# Nanobody substitutions against a PemK/MazF family toxin

An arginine projecting from a helix distinguished this site, whose strands mixed hydrophobic side chains with glutamates. The target was a type II toxin-antitoxin system PemK/MazF family toxin from a Gemmatimonadota bacterium, and the binder was a 126-residue nanobody.

Target sequence: MRQFDDDRGDPWVASVAEEDGGDYKGRFYLVLEGGGANRGHPAVALTDVRWNSLKTARRTLGTMSGVELRRRLRSALGRSRAP

Starting nanobody: DVQLVESGGGLVQAGGSLRVSCAASGRTSRIRIMGWFRQAPGKEREFVAAIRWSSGSTYYADSVKGRFTISRDSAKNTVYLQMNSLKPEDTAVYYCAAKNFRLVELDSPGGAYIYWGQGTQVTVSS

This is the structural model for those sequences.
């Protein structure tokens, strides 16, 4: 997993999720959880960011820039803005 | 892909009891855990209770242990929260939540929920 700050300087954690229920490619994907001021925020599943193996997921997440993580967070929050 | 609908909220006197329900529909076959959260005005949403779908194992926040019981009816894809010995500080909107995954490094019954209902109001008068 990997910590980064959003545009306001508040912390988020990027983690790898695994969906159980079969042997299929792409069952690993990116999930973001808020910390600090965002601690009560629902987790954000980035289901368009997927990997075929845990090894690849860990390696790729470890090399993603904070800029990329913030952009993906902004895009996801824009789509899931409050009901 | 998963829809959650809460029901059963209302007004109850302190010391009383209330049961809230959450029905899941849609792609429910992959639900791993369902839970309840609550949010009082001006406060952060907080974990209340969860039940693991496959095993029926239950988890509770310290503030509700001994007073609240989570249960499920797997045939109806429904979870229940029985709330006894209610206190004014239990007043909140109660949200049902679910997830269909585990986090590979640090998974917890209170974290990383992605499906949420619209909530049901529970008001406990003194």
């Amino acid at each position: 997993m990997r910590q980064f700050d959003d545009d306001r300087g508040d912390p988020w954690v990027a983690s790898v999720a695994e969906e159980d229920g079969g042997d299929y490619k792409g069952r690993f994907y990116l999930v973001l959880e808020g910390g600090g001021a965002n601690r009560g925020h629902p987790a954000v599943a980035l289901t368009d960011v997927r990997w075929n193996s845990l090894k690849t997921a860990r390696r790729t997440l470890g090399t993603m820039s904070g800029v990329e993580l913030r952009r993906r967070l902004r895009s996801a929050l824009g789509r899931s803005r409050a009901p | 892909d998963v829809q959650l609908v809460e029901s059963g909220g209302g007004l109850v006197q302190a010391g009383g009891s209330l049961r809230v329900s959450c029905a899941a529909s849609g792609r429910t076959s992959r639900i791993r855990i369902m839970g309840w959260f609550r949010q009082a005005p001006g406060k952060e949403r907080e974990f209340v209770a969860a039940i693991r779908w496959s095993s029926g194992s239950t988890y509770y926040a310290d503030s509700v242990k001994g007073r609240f019981t989570i249960s499920r009816d797997s045939a109806k894809n429904t979870v229940y929260l029985q709330m006894n010995s209610l206190k004014p500080e239990d007043t909140a909107v109660y949200y049902c939540a679910a997830k269909n995954f585990r986090l590979v490094e640090l998974d917890s019954p209170g974290g990383a929920y992605i499906y949420w209902g619209q909530g049901t109001q529970v008001t406990v008068s003194s």

All structures and outcomes here came from computed predictions, with no affinity measured. Residues are numbered sequentially along each chain, not by an antibody scheme.

The starting binder relied mostly on CDR3, where Arg102 and Val104 made backbone hydrogen bonds to target Glu18 and Val16. Each round altered the working design, meaning the best one so far, and substitutions were kept only where stated.

## Round 1

With Glu105→Asp in place, the binder far outperformed the starting design in the prediction, and the substitution was kept. Both acids hydrogen-bonded to the backbone of target Met1 and formed a salt bridge with target Arg58, while binder Ala112 stopped resting against target Glu33. The shorter side chain may have held the bridge with less flexibility, but the contacts alone did not explain the gain.

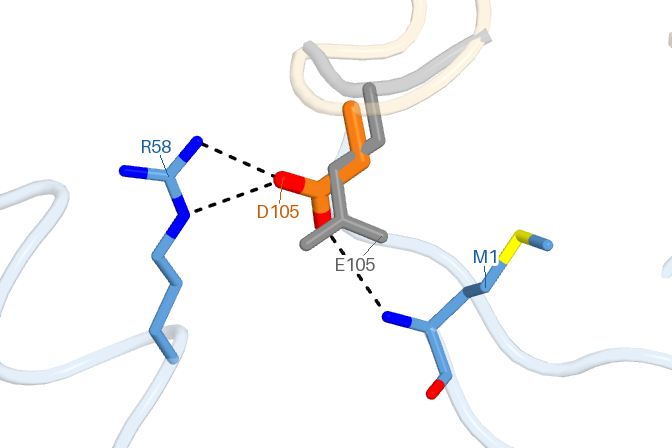
Glu105→Asp, with the old side chain gray, the new one orange, and target Met1 and Arg58 blue. Each close-up shows one of several predicted models, with close polar atoms joined by dashes; a bond that most other predictions lack is treated as absent in the text.

## Round 2

With Arg32→Tyr, Asn100→Val and Ser108→Asp, modelled association with the target seemed to deteriorate sharply. No reliable binding arrangement emerged. Binder Arg32 in CDR1 had formed a salt bridge with target Asp20, which neutral tyrosine could not replace, but any of the three changes could have contributed.

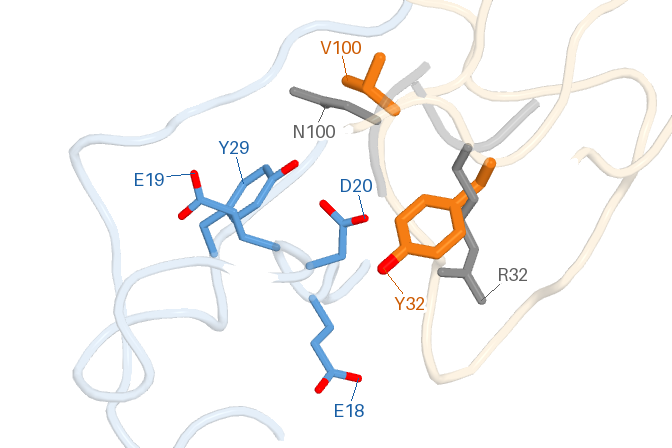
Arg32→Tyr and Asn100→Val near target Glu19, Asp20 and Tyr29.

## Round 3

The Ser108→Asp substitution alone reduced predicted affinity. Neither side chain at this CDR3 position touched the target consistently, so the contacts offered no explanation.

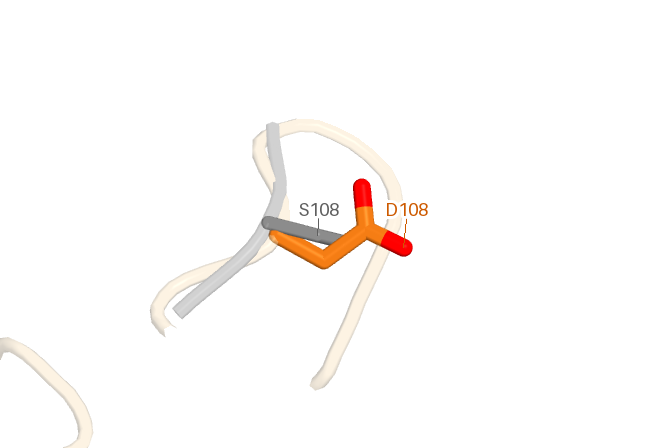
Ser108→Asp, with no target residue close enough to draw.

## Round 4

Ser55→Asp, Leu103→Arg and Ala112→Pro were predicted to make the binder much looser than the working design. The variant could not be placed with confidence. Ser55 in CDR2 had made no steady contact, whereas Leu103 had covered target Ser15, Ala17 and Val31, and the Ala112 backbone had hydrogen-bonded to target Glu33. A charge on that largely nonpolar patch and a proline constraining the backbone were both plausible causes.

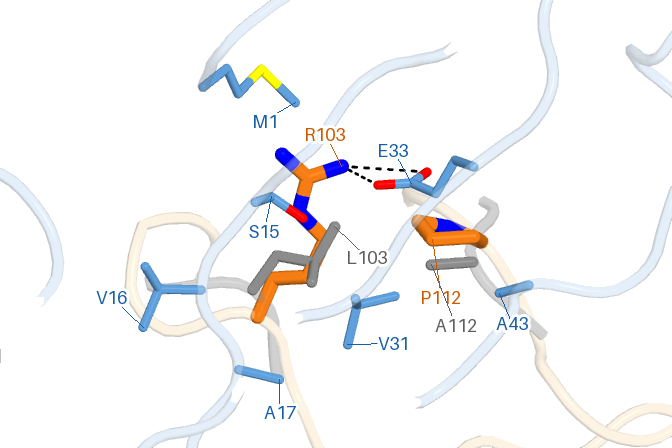
Leu103→Arg and Ala112→Pro near target Ser15, Ala17, Val31 and Glu33.

## Round 5

With Asn100→Val alone, the modelled binder fell far short of the working design. Asparagine had brushed target Glu19, Asp20 and Tyr29, while valine grazed only Tyr29. Such faint contacts did not account for so large a loss.

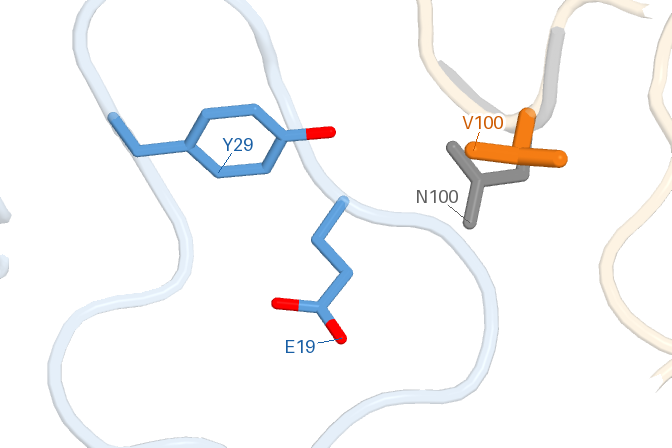
Asn100→Val beside target Glu19 and Tyr29.

## Round 6

With Val104→Trp, computed association seemed to worsen greatly. Valine had nestled against target Val16, Phe28 and Leu54 while pairing its backbone with Val16. Tryptophan gave no dependable complex, suggesting that its bulky ring could not fit while the backbones stayed paired.

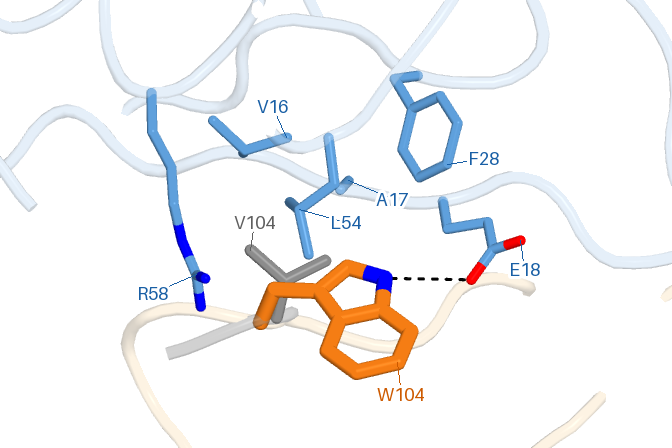
Val104→Trp among target Val16, Phe28 and Leu54.

## Round 7

The Phe101→Tyr substitution greatly reduced expected affinity. Phenylalanine had lain across target Ala17, Tyr29 and Val31, and with tyrosine the binder's placement became uncertain. The added hydroxyl may have been costly to bury on this hydrophobic surface.

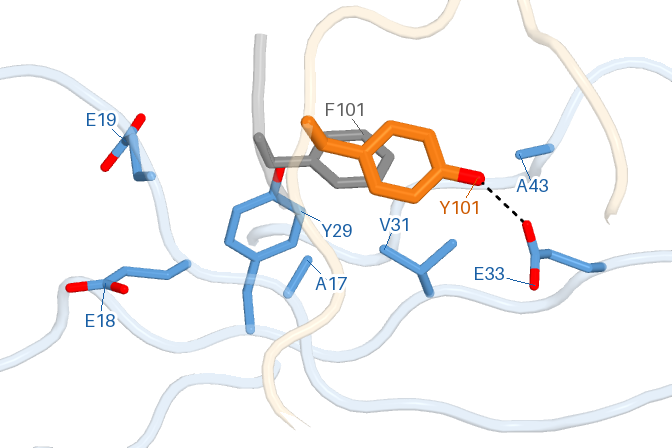
Phe101→Tyr beside target Ala17, Tyr29 and Val31.

## Round 8

Arg102→His likely made a much looser binder, according to the prediction. Arginine had held target Glu18 through both a backbone hydrogen bond and a salt bridge, and no trustworthy complex formed without it. Histidine, shorter and mostly uncharged, was probably a poor partner for the carboxylate.

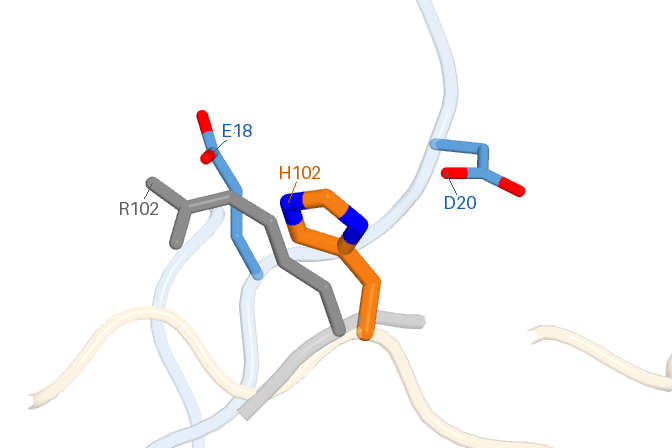
Arg102→His near target Glu18 and Asp20.

## Round 9

With Phe101→Leu in place, the binder was predicted to underperform the working design by a wide margin. Leucine only skimmed target Val31 and Ala43. The binder shifted, gaining some packing through Arg102 and Pro109, but its Tyr113 and Ile114 both let go of target Ala43. Hydrophobicity alone apparently could not replace the broad, flat ring.

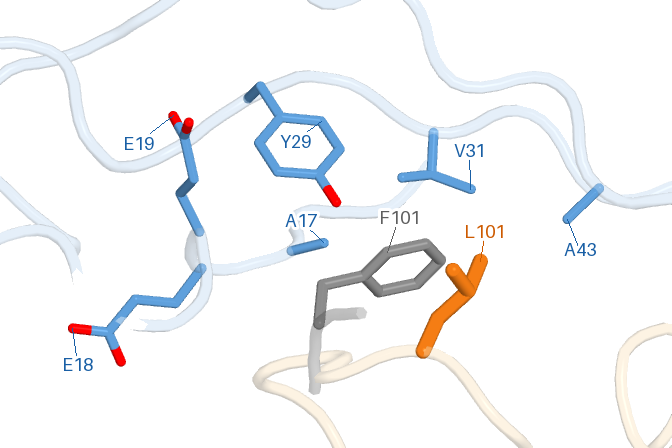
Phe101→Leu near target Ala17, Tyr29, Val31 and Ala43.

## Round 10

With Arg102→Tyr, modelled association seemed to decline steeply. The variant found no convincing position on the target. Like histidine, tyrosine offered a ring in place of a long cationic side chain, supporting the inference that the salt bridge to target Glu18 mattered.

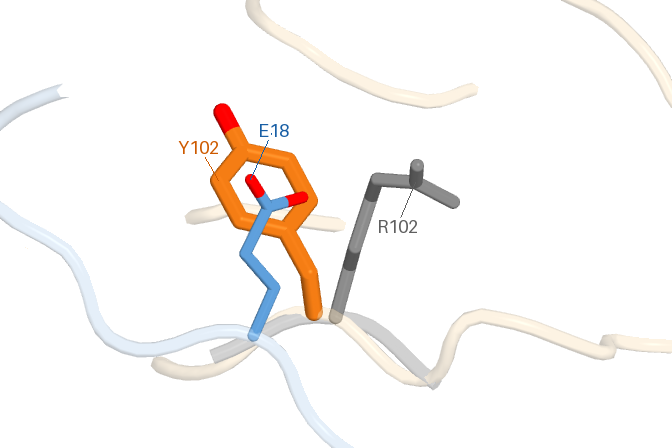
Arg102→Tyr beside target Glu18.

## Round 11

The Asp105→Tyr substitution lowered predicted affinity substantially. Tyrosine lay against target Met1, Val16 and Arg58, but gave up the salt bridge to Arg58 and the hydrogen bond to Met1. The extra packing appeared to be poor compensation for those polar interactions.

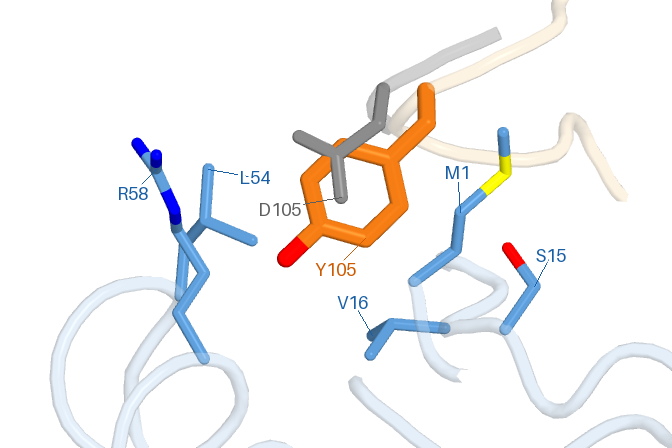
Asp105→Tyr among target Met1, Val16 and Arg58.

## Round 12

Asn100→Tyr was computed to make the binder looser than the working design. The light contacts with target Glu19, Asp20 and Tyr29 disappeared, and tyrosine made no lasting replacement, although binder Val104 gained packing against target Glu18. These small changes left the cause unclear.

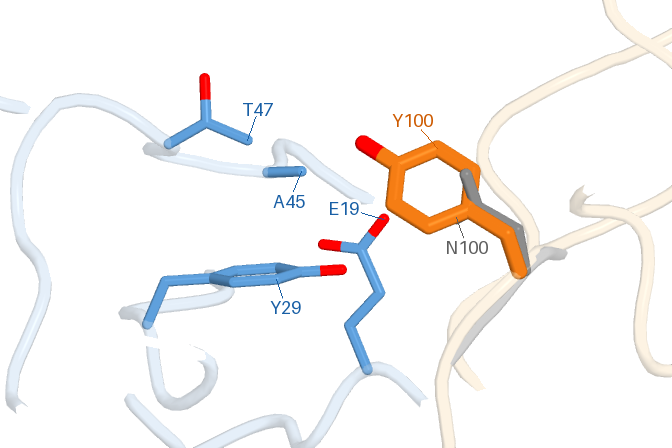
Asn100→Tyr near target Glu19, Tyr29 and Ala45.

## Round 13

With Asp105→Asn, Gly111→Glu and Tyr113→Ser in place, the modelled binder underperformed the working design. Asn105 hydrogen-bonded to the backbone of target Val16 but lacked the bridge to Arg58. Neither Glu111 nor Ser113 made steady contact, so the backbone bond from position 113 to target Ala43 was gone. The binder shifted, bringing its Ser29 and Arg30 onto target Ala43 and Glu33. Losing the charge at 105 may have contributed, but that change was not isolated.

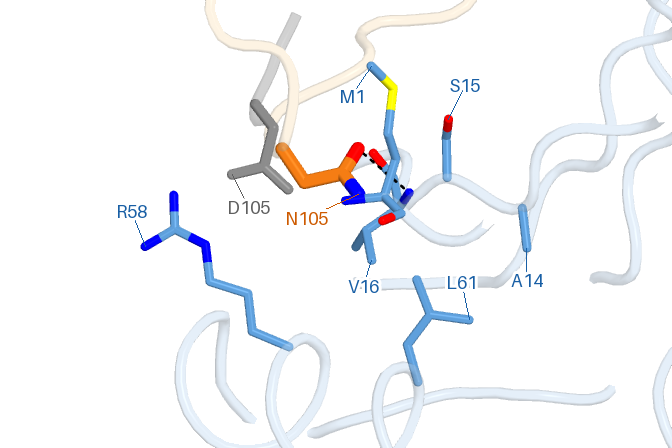
Asp105→Asn near target Met1, Ser15, Val16 and Arg58.

## Round 14

With Met34→Ala, Asn100→Val and Leu106→Ser, predicted association seemed to improve, and all three entered the working design. Val100 rested against target Glu19, and binder Ala112 regained its packing against target Glu33. Leu106 had leaned on target Met1, whereas serine only brushed Met1 and Ser15. Position 34 in CDR1 made no steady contact before or after.

Because Asn100→Val alone had been strongly unfavorable, its effect probably depended on its companions. Smaller side chains at 34 and 106 may have let CDR3 settle differently, but no single substitution could be credited.

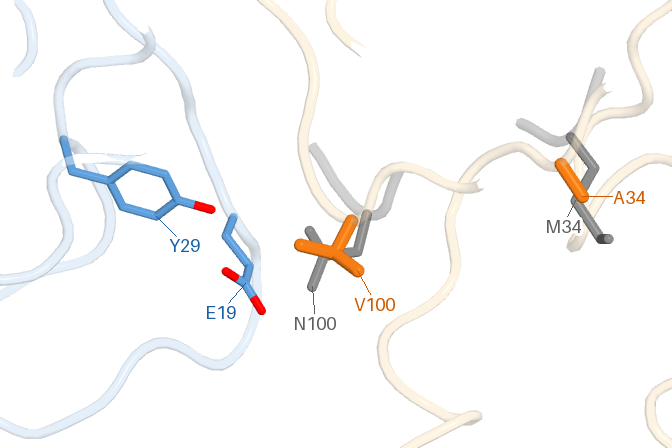
Asn100→Val and Met34→Ala, with target Glu19 and Tyr29.

## Round 15

The Leu103→Arg, Asp105→Glu and Ala112→Ile substitutions sharply reduced computed affinity. No reliable complex remained. The group put a charge where leucine had covered target Ala17 and Val31, lengthened the acid facing target Arg58, and added bulk beside target Glu33. Their effects could not be separated.

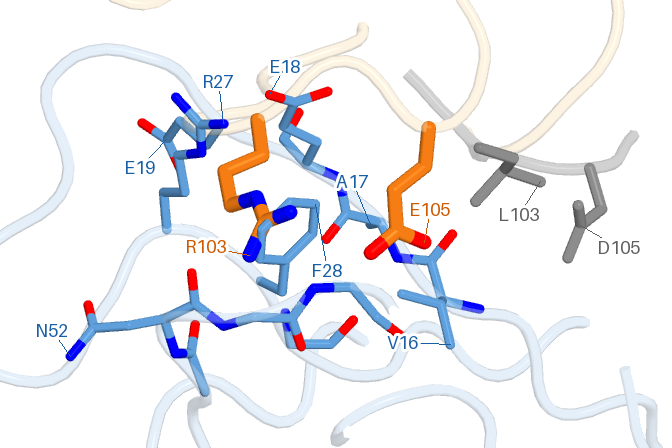
Leu103→Arg and Asp105→Glu, overlaid on the earlier design's pose, with target Val16, Ala17, Phe28 and Leu54.

## Round 16

Phe101→Tyr, applied to the updated working design, was predicted to make a much looser binder. This time the ring stayed on target Ala17, Tyr29 and Val31, but it no longer packed against Glu19. Binder Ala112 and Ile114 also lost their packing against target Glu33 and Ala43. The hydroxyl thus appeared unwelcome in both backgrounds.

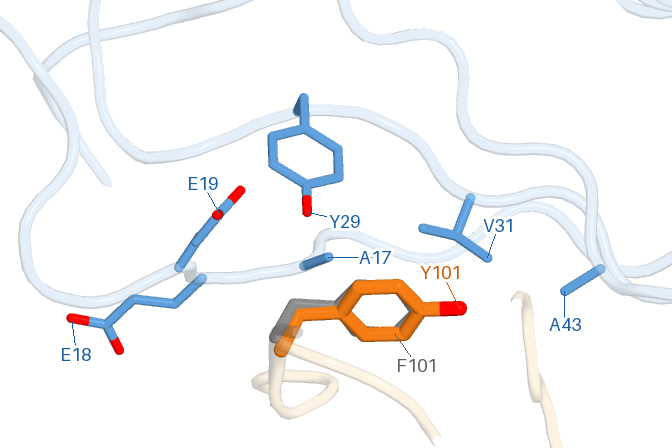
Phe101→Tyr among target Ala17, Glu19, Tyr29 and Val31.

## Round 17

With Asp105→Ser, Ser106→Ala and Tyr113→Phe in place, the binder trailed far behind the working design in the prediction. Ser105 made no bridge to target Arg58, Ala106 had no stable contact, and Phe113 met target Asp20 instead of bonding to Ala43. Binder Ser29 and Arg30 moved onto target Ala43 and Glu33, as in round 13. Both variants altered positions 105 and 113, suggesting that one or both helped orient the binder.

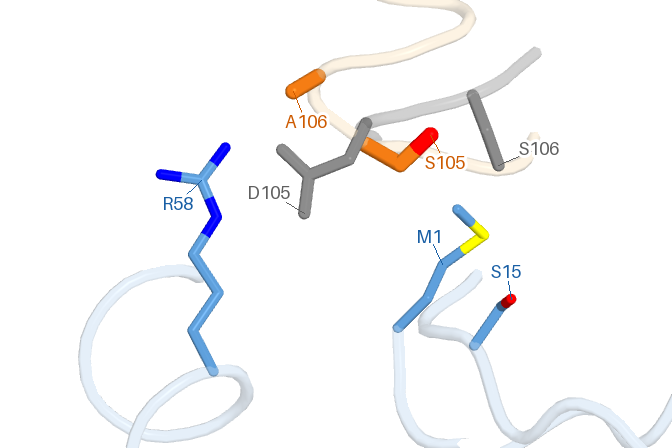
Asp105→Ser and Ser106→Ala near target Met1, Ser15 and Arg58.

## Round 18

With Ala112→Ile alone, modelled association seemed to deteriorate severely. Alanine had sat against target Glu33 and hydrogen-bonded to it through the backbone, while isoleucine left the binder without a credible placement. The larger, branched side chain probably prevented that close approach.

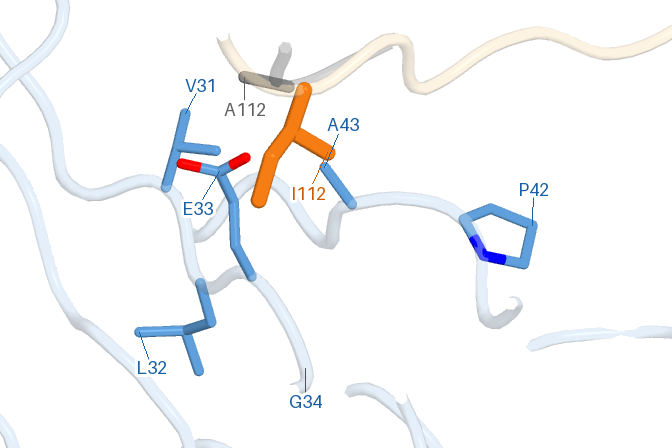
Ala112→Ile, overlaid on the earlier design's pose, near target Val31, Glu33 and Ala43.

## The final design and what the predictions favored

The best design came from round 14 and carried Met34→Ala, Asn100→Val, Glu105→Asp and Leu106→Ser. It was predicted to be far better than the start, with moderate confidence in its interface.

Final nanobody: DVQLVESGGGLVQAGGSLRVSCAASGRTSRIRIAGWFRQAPGKEREFVAAIRWSSGSTYYADSVKGRFTISRDSAKNTVYLQMNSLKPEDTAVYYCAAKVFRLVDSDSPGGAYIYWGQGTQVTVSS

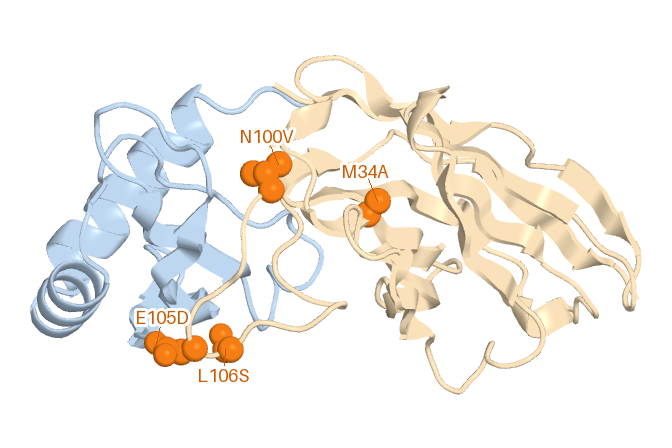
The final complex, with the target pale blue, the binder pale orange, and side chains that differ from the start as orange spheres.

The predictions favored a CDR3 that paired its backbone with target Val16 and Glu18 and presented closely fitted side chains. Binder Phe101 and Leu103 covered the hydrophobic patch around target Ala17 and Val31, and compact Val104 fitted against target Phe28 and Leu54. Charge complemented this packing, with Arg102 meeting target Glu18 and the short acid Asp105 meeting target Arg58. Further along, small Ala112 lay against target Glu33, and Tyr113 and Ile114 held target Ala43. Binder Arg30, Glu44 and Trp116 contacted target Glu19, Arg39 and Pro42, respectively, but were never varied.

The predictions disfavored tyrosine or leucine at binder position 101, histidine or tyrosine at 102, added bulk at 104 or 112, loss of the acid at 105, and aspartate at 108. Arginine at 103 appeared only in unfavorable combinations. At position 100, tyrosine was disfavored, and valine was favored only alongside Ala34 and Ser106.